# Side-chain changes in a nanobody against a Knr4/Smi1-like protein

The target is a Knr4/Smi1-like domain-containing protein, possibly a single domain of it, and the binder is a 117-residue nanobody. All structures and binding effects here are computed rather than measured.

Target sequence: MEPALCEAEVASAEEELGISLPSAYRTFLLEVGAGGAGAHYGIFPLRHDKEGWHWDEGRSYRSDNTLLAQAFPSAAERTRRQEELNAREPAEQDFPDHRSYLAAFHAWDDEWEQLDASMTAGAIHLSHQGCGYFTWLVVNGPERDTLFTDPRAADRTLEPLTAGPHRVDFGGWYLSQLTRATSEAQRGPRQLASRRRVRE

Starting design: EVQLVESGGGLVQPGRSLTLSCAASGSLSGLRKMGWYRQAPGKQRELVAAIEDDRTEYADSVKGRFTISRDNAKNSIYLQMNSLRPEDTALYYCARIYGPYGEARYWGQGTQVTVSS

Numbering is sequential along each chain and follows no antibody scheme. In the starting design, CDR1 residues S27 and L28 rest on F105 in a target helix. From CDR3, R96 forms salt bridges with target D109 and E113, Y98 lies along the same helical face, and R105 leans on target W112. Binder P100 and Y101 reach target Y61 in a loop and F134 in a strand, respectively. Each design changes the running best, initially this one, and is compared with it.

## 1. L31->I and Y101->W

Binder L31 in CDR1 grazes target H106 and D109, while binder Y101 rests on target F134. The short version for this pair: likely no change in binding. I31 contacts target H106 and W101 keeps target F134, suggesting that these similar side chains do similar jobs. Neither is kept.

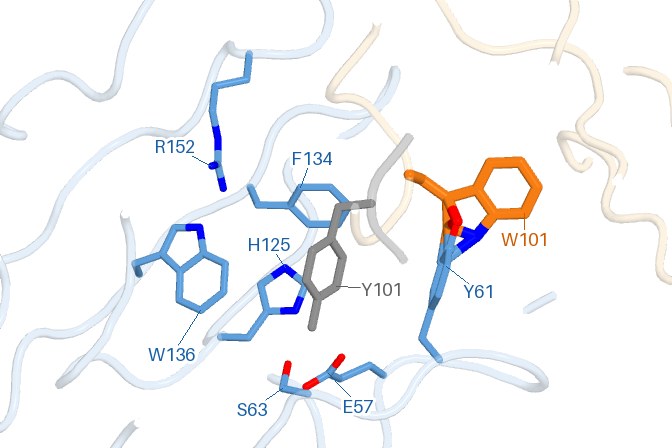
Y101->W near target Y61, H125 and F134, with the old side chain gray, the new one orange and target residues blue. Throughout, dashed lines are the polar contacts of just the one model drawn; the text counts only contacts that most of the models share.

## 2. Y101->K and Y106->Q

Consider replacing two CDR3 tyrosines: Y101, on target F134, and Y106, which brushes target F105 and W108. Relative to the running best, predicted affinity is sharply lowered. No reliable pose emerges, so contacts cannot explain the loss or assign it to either change.

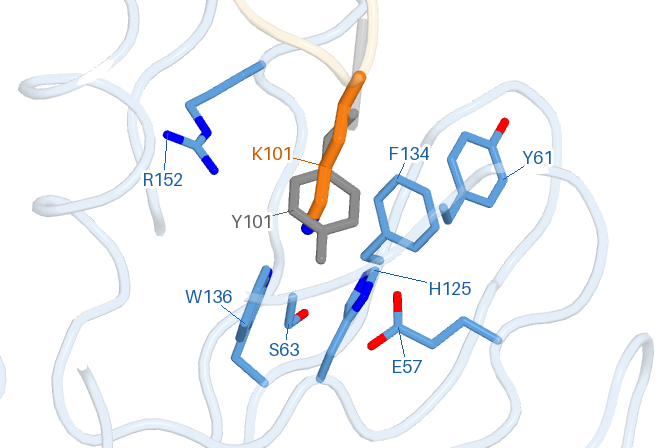
Y101->K with target Y61, F134 and R152.

## 3. Y98->R and R105->Y

Binder Y98 hydrogen-bonds to target D109 and also lies against W112, E113 and D116; binder R105 shares target W112. This variant is predicted to leave the nanobody far less able to bind. Its placement is uncertain, though disrupted packing along the helix is a plausible cause.

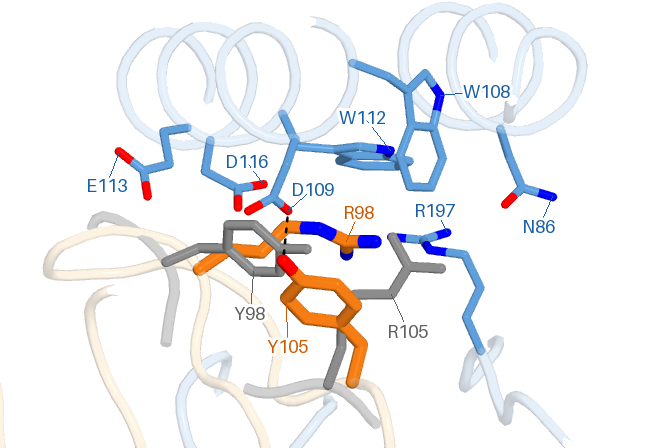
Y98->R and R105->Y with target D109, W112, E113 and D116.

## 4. S27->F, E57->R and P100->M

Binder S27 touches target F105 and bonds through its backbone to target H106. Binder E57, in CDR2, meets target S60, and P100 meets target Y61. Introduce these three changes and what you get is a predicted improvement in binding.

F27 now lies against target H98 and L102, while R57 and M100 both touch target Y61. Added nonpolar contact may help, but no change is isolated. All three enter the running best.

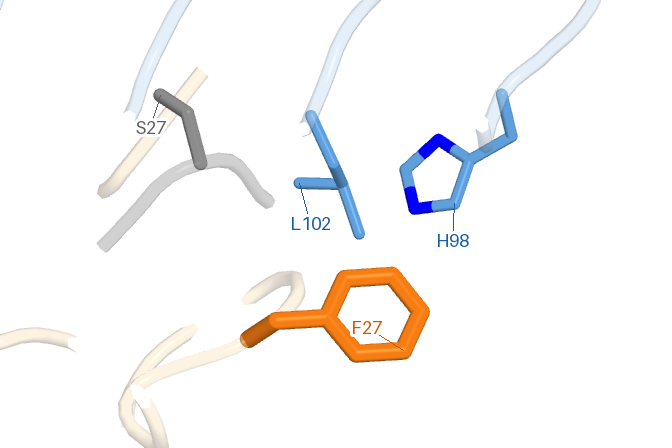
S27->F beside target H98 and L102, with the old binder laid onto the new pose.

## 5. R57->E and Y101->D

Binder R57 sits against target Y61, and binder Y101 against target F134. Making both acidic is expected to raise affinity.

Both new side chains form salt bridges with target R59. Binder E57 also hydrogen-bonds to target Y61, D101 retains target F134, and binder R32 gains contact with target H106. Complementing the target arginine is a likely reason for the gain. This becomes the running best, carrying F27, M100 and D101, with position 57 back to glutamate.

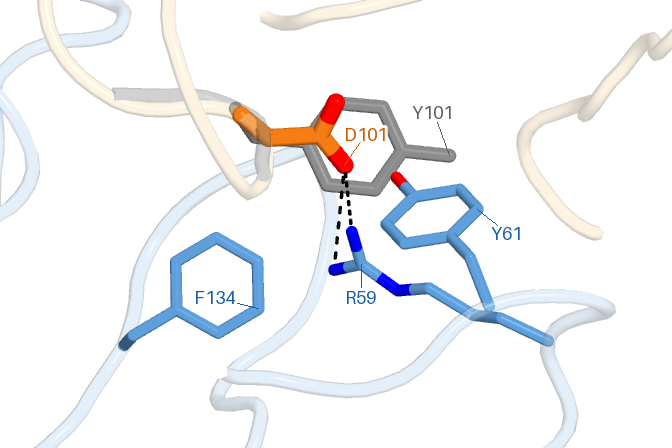
Y101->D with target R59, Y61 and F134.

## 6. F27->R, G99->Y and D101->A

Binder F27 covers target L102 and F105, the G99 backbone bonds to target E113, and D101 pairs with target R59. The short version for this trio: likely worse binding.

R27 forms a salt bridge with target E89 and a hydrogen bond with target Y101, and Y99 reaches target S63, D116 and A117. However, A101 has no lasting partner and binder R32 releases target H106. These losses may outweigh the additions.

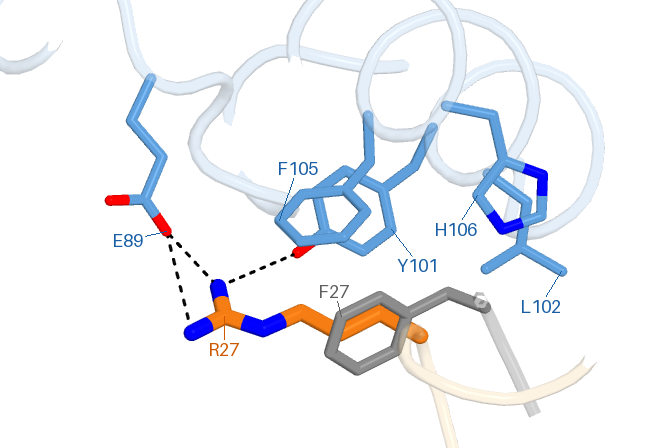
F27->R among target E89, Y101, F105 and H106.

## 7. F27->S and M100->F

Consider changing F27, on target L102 and F105, together with M100, which lies along target R59, Y61, R62 and S63. Modelled affinity is neither raised nor lowered.

S27 keeps target F105 and hydrogen-bonds to target Y101, while F100 trades target R62 and S63 for H125. The exchanges may roughly balance, and the running best stands.

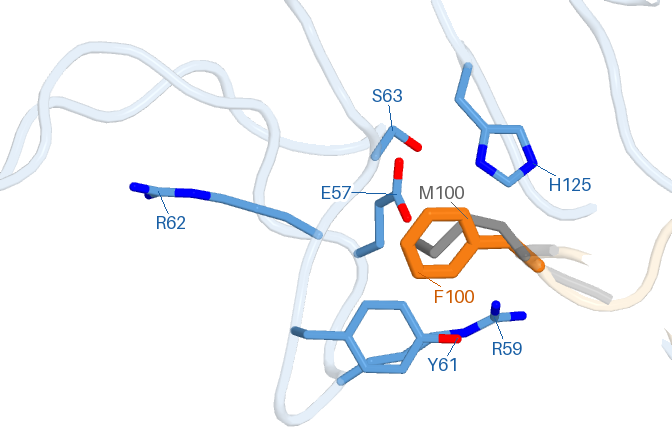
M100->F with target R59, Y61, R62, S63 and H125.

## 8. F27->L, R32->Q and R105->W

Binder F27 rests on target L102 and F105, and R32 in CDR1 forms salt bridges with target D109 and D110. R105 hydrogen-bonds to target N86 while leaning on target W112. The variant is predicted to be far less able to bind. It has no dependable pose, but removing two arginines from beside an acidic helix could be costly.

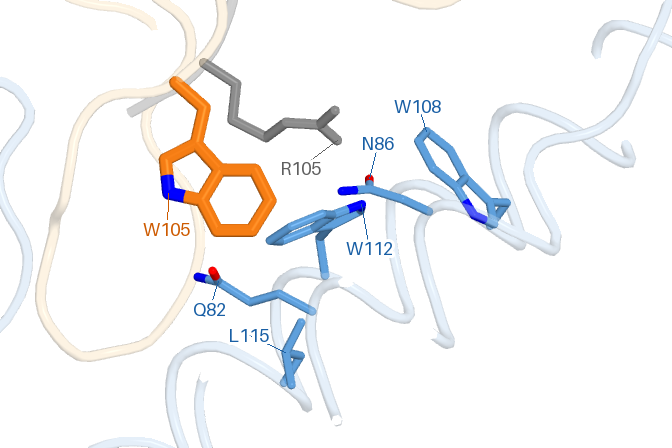
R105->W near target N86, W108 and W112, with the variant laid onto the earlier design's pose.

## 9. F27->V, R55->V and G102->K

Binder F27 contacts target L102 and F105. R55 in CDR2 skims target S60 and Y61, and G102 in CDR3 skims target D116 and R152. Make these changes and you get a decline in computed binding.

V27 preserves the helix contacts and V55 remains peripheral. K102 brings a positive charge near target R59, so repulsion may contribute, as may binder R32 losing target H106.

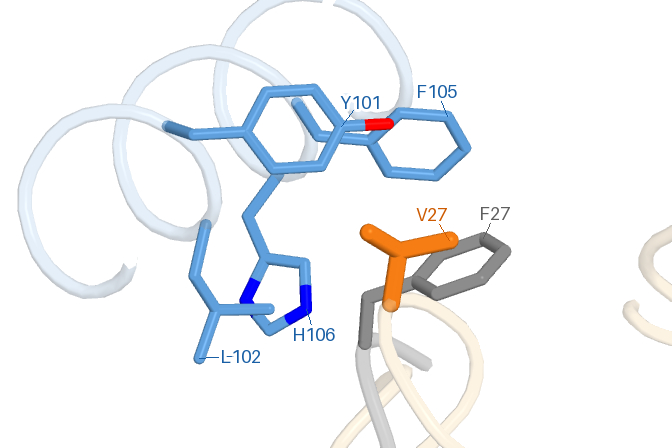
F27->V with target Y101, L102, F105 and H106.

## 10. Y98->F and R105->S

Binder Y98 hydrogen-bonds to target D109, and R105 engages target N86 and W112. Changing both is expected to lower affinity greatly.

No trustworthy pose is available. Phenylalanine lacks the tyrosine hydroxyl, and serine lacks arginine's reach and charge; either loss could matter.

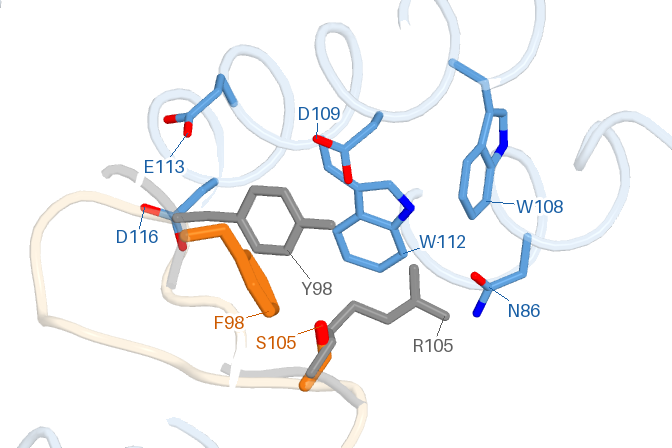
Y98->F and R105->S near target N86, D109 and W112, with the variant laid onto the earlier design's pose.

## 11. R32->A, K33->V and D101->Y

Binder R32 holds target H106, D109 and D110. Neighboring K33 hydrogen-bonds to target Y61 but sits near positive target R59, the partner of binder D101. In short, these changes likely mean worse binding.

Neither A32 nor V33 keeps a stable contact, and binder Y101 rests on target G132 and F134. Losing salt bridges at both helix and loop is a reasonable explanation.

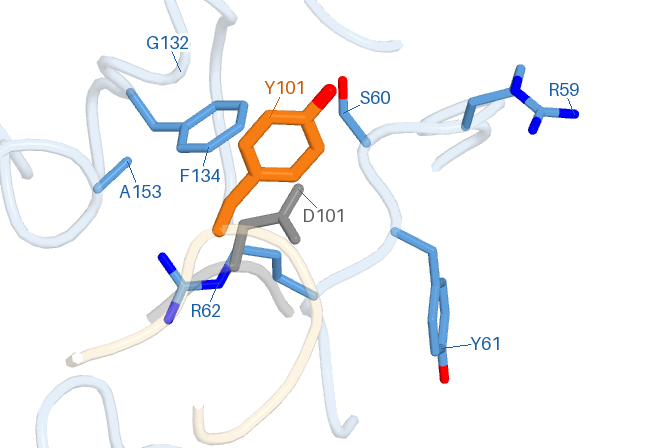
D101->Y with target R59, G132 and F134.

## 12. G99->N, M100->W and G102->A

Consider enlarging three CDR3 residues: G99, bonded through its backbone to target E113; M100, on the target loop around Y61; and G102, lightly touching target D116 and R152. Predicted affinity falls steeply.

N99 reaches target D116, W100 adds target H125 and W136, and A102 meets target F134, R152 and A153. Meanwhile, binder R32 loses target H106 and its salt bridge to target D109. Extra bulk in CDR3 may compromise the fit of CDR1.

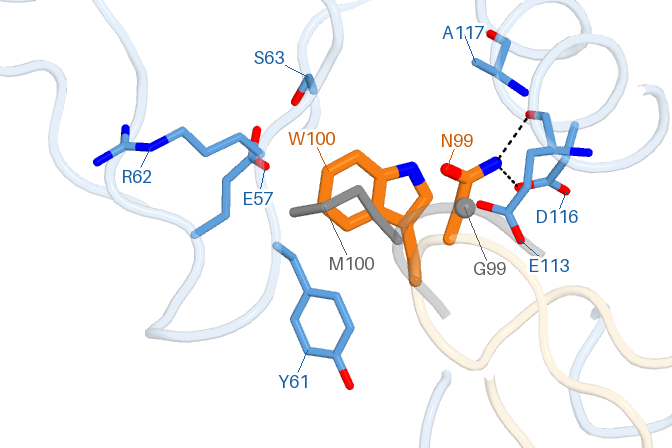
M100->W and G99->N with target Y61, R62, E113 and D116.

## 13. L28->D and K33->D

Binder L28 only brushes target F105 and H106, while K33 bonds to target Y61 near target R59. The doubly acidic variant is predicted to be about as able to bind as the running best.

The pose shifts, with the D28 backbone bonding to target H106 and D33 approaching negative target E113. One repulsion may simply replace another. Neither change is kept.

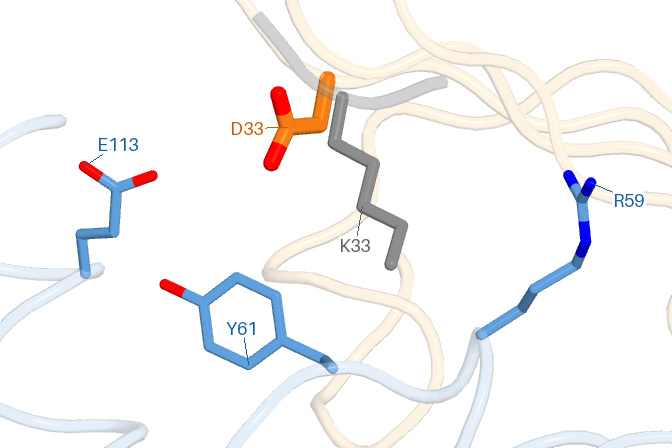
K33->D with target R59, Y61 and E113.

## 14. E57->D and M100->P

Binder E57 pairs with target R59 and hydrogen-bonds to target Y61, while M100 spreads along the same loop. Introduce these shorter residues and the result is a predicted decline in binding.

D57 hydrogen-bonds to target S60 and touches target R59 without a salt bridge. P100 retains only target R62. Reduced reach at either position could account for the decline.

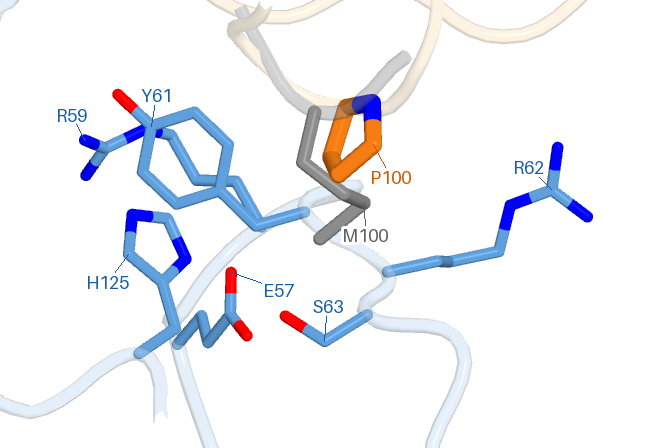
M100->P with target R59, Y61, R62 and S63.

## 15. F27->S, S29->F and M100->F

Binder F27 covers target L102 and F105, S29 in CDR1 has no regular partner, and M100 lies on the target loop around Y61. Together the changes are expected to raise affinity, and all enter the running best.

F29 settles on target F105, S27 only grazes target H106, and binder L28 gains target L102 and H106. F100 contacts target E57, R59, Y61 and H125. Design 7 has the other two changes without a gain, so S29->F makes the difference in this background, probably through aromatic packing on the helix.

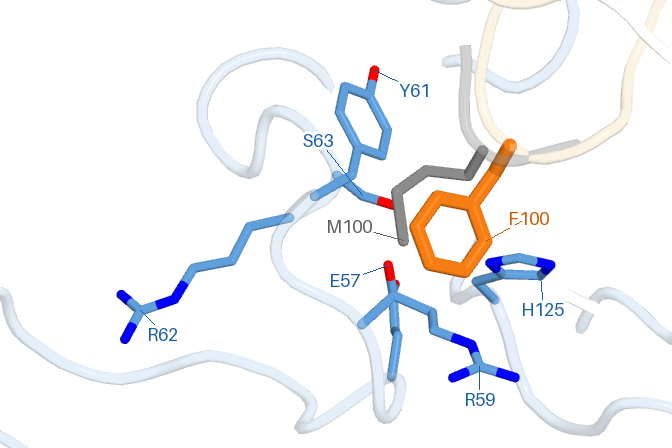
M100->F with target E57, R59, Y61 and H125.

## 16. R32->H, F100->H and R105->F

Binder R32 pairs with target D109 and D110, and F100 lies against target Y61 and H125. R105 now has a salt bridge to target E89 alongside its contacts with target N86 and W112. The short version here: likely much worse binding. The pose is too uncertain to interpret, though neither arginine's replacement is well suited to keeping its salt bridges.

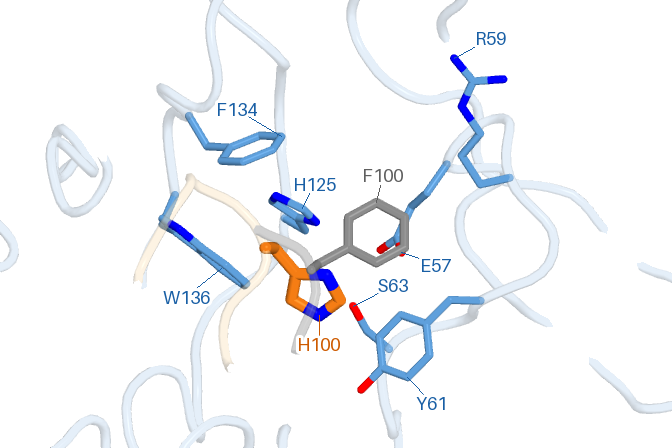
F100->H near target R59, Y61 and H125, with the variant laid onto the earlier design's pose.

## 17. F29->E and D101->Y

Consider replacing F29, on target F105, and D101, which in the running best touches target F134 without its earlier salt bridge. Predicted affinity is lowered.

E29 makes a backbone hydrogen bond to target H106, and binder Y101 meets target R59 and F134. The ring contact with target F105 disappears and binder L28 loses target L102, so looser CDR1 packing is a possible cause, although the two changes are not separated.

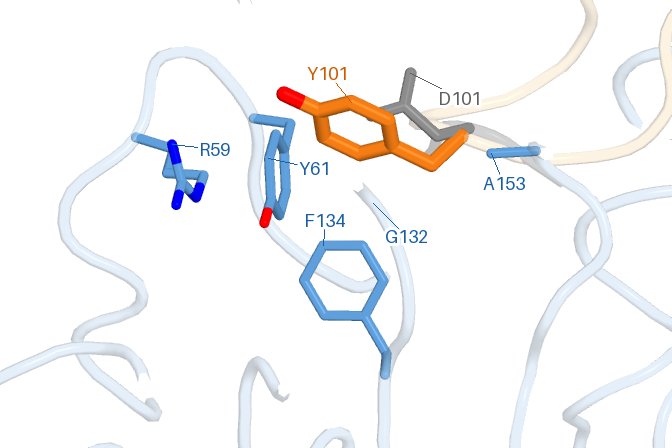
D101->Y with target R59, Y61 and F134.

## The overall best and what the target wants

Design 15 ranks highest, with far better predicted binding than the start and a confidently modelled interface. Its net changes are S29->F, P100->F and Y101->D.

Final sequence: EVQLVESGGGLVQPGRSLTLSCAASGSLFGLRKMGWYRQAPGKQRELVAAIEDDRTEYADSVKGRFTISRDNAKNSIYLQMNSLRPEDTALYYCARIYGFDGEARYWGQGTQVTVSS

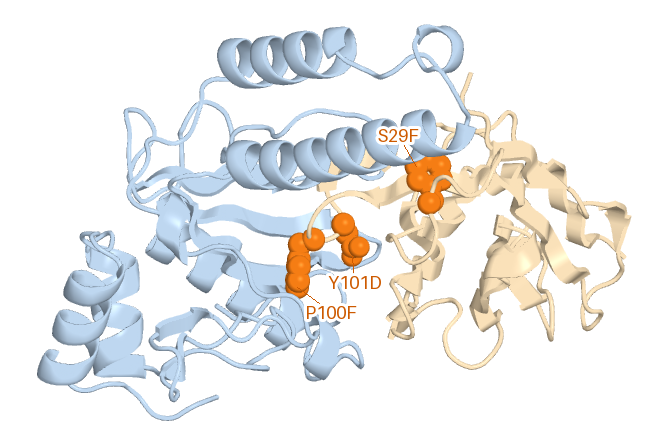
The whole final complex, with the target pale blue, the binder pale orange and side chains that differ from the start as orange spheres.

Along the target's acidic helical surface, the predictions favor binder arginines: R32 for target D109 and D110, R96 for target D109 and E113, and R105 for target N86, E89 and W112. Binder Y98 adds a ring and a hydrogen bond there. Every design replacing R105 fares far worse, though each carries other changes, and R96 is never varied.

Around target L102 and F105, the predictions favor hydrophobic CDR1 residues, L28 and especially F29, with which position 27 can be small. Binder framework residues 44 to 47 also meet target C131 to Y133, but their preferences are untested.

Near target R59, Y61 and F134, they favor methionine or phenylalanine at binder position 100, with glutamate at 57 and aspartate at 101, although the acids' salt bridges do not persist in the final model. On the evidence of combined changes, the predictions argue against lysine at binder position 101 or 102, enlarging 99, 100 and 102 together, and giving up R32, Y98 or R105.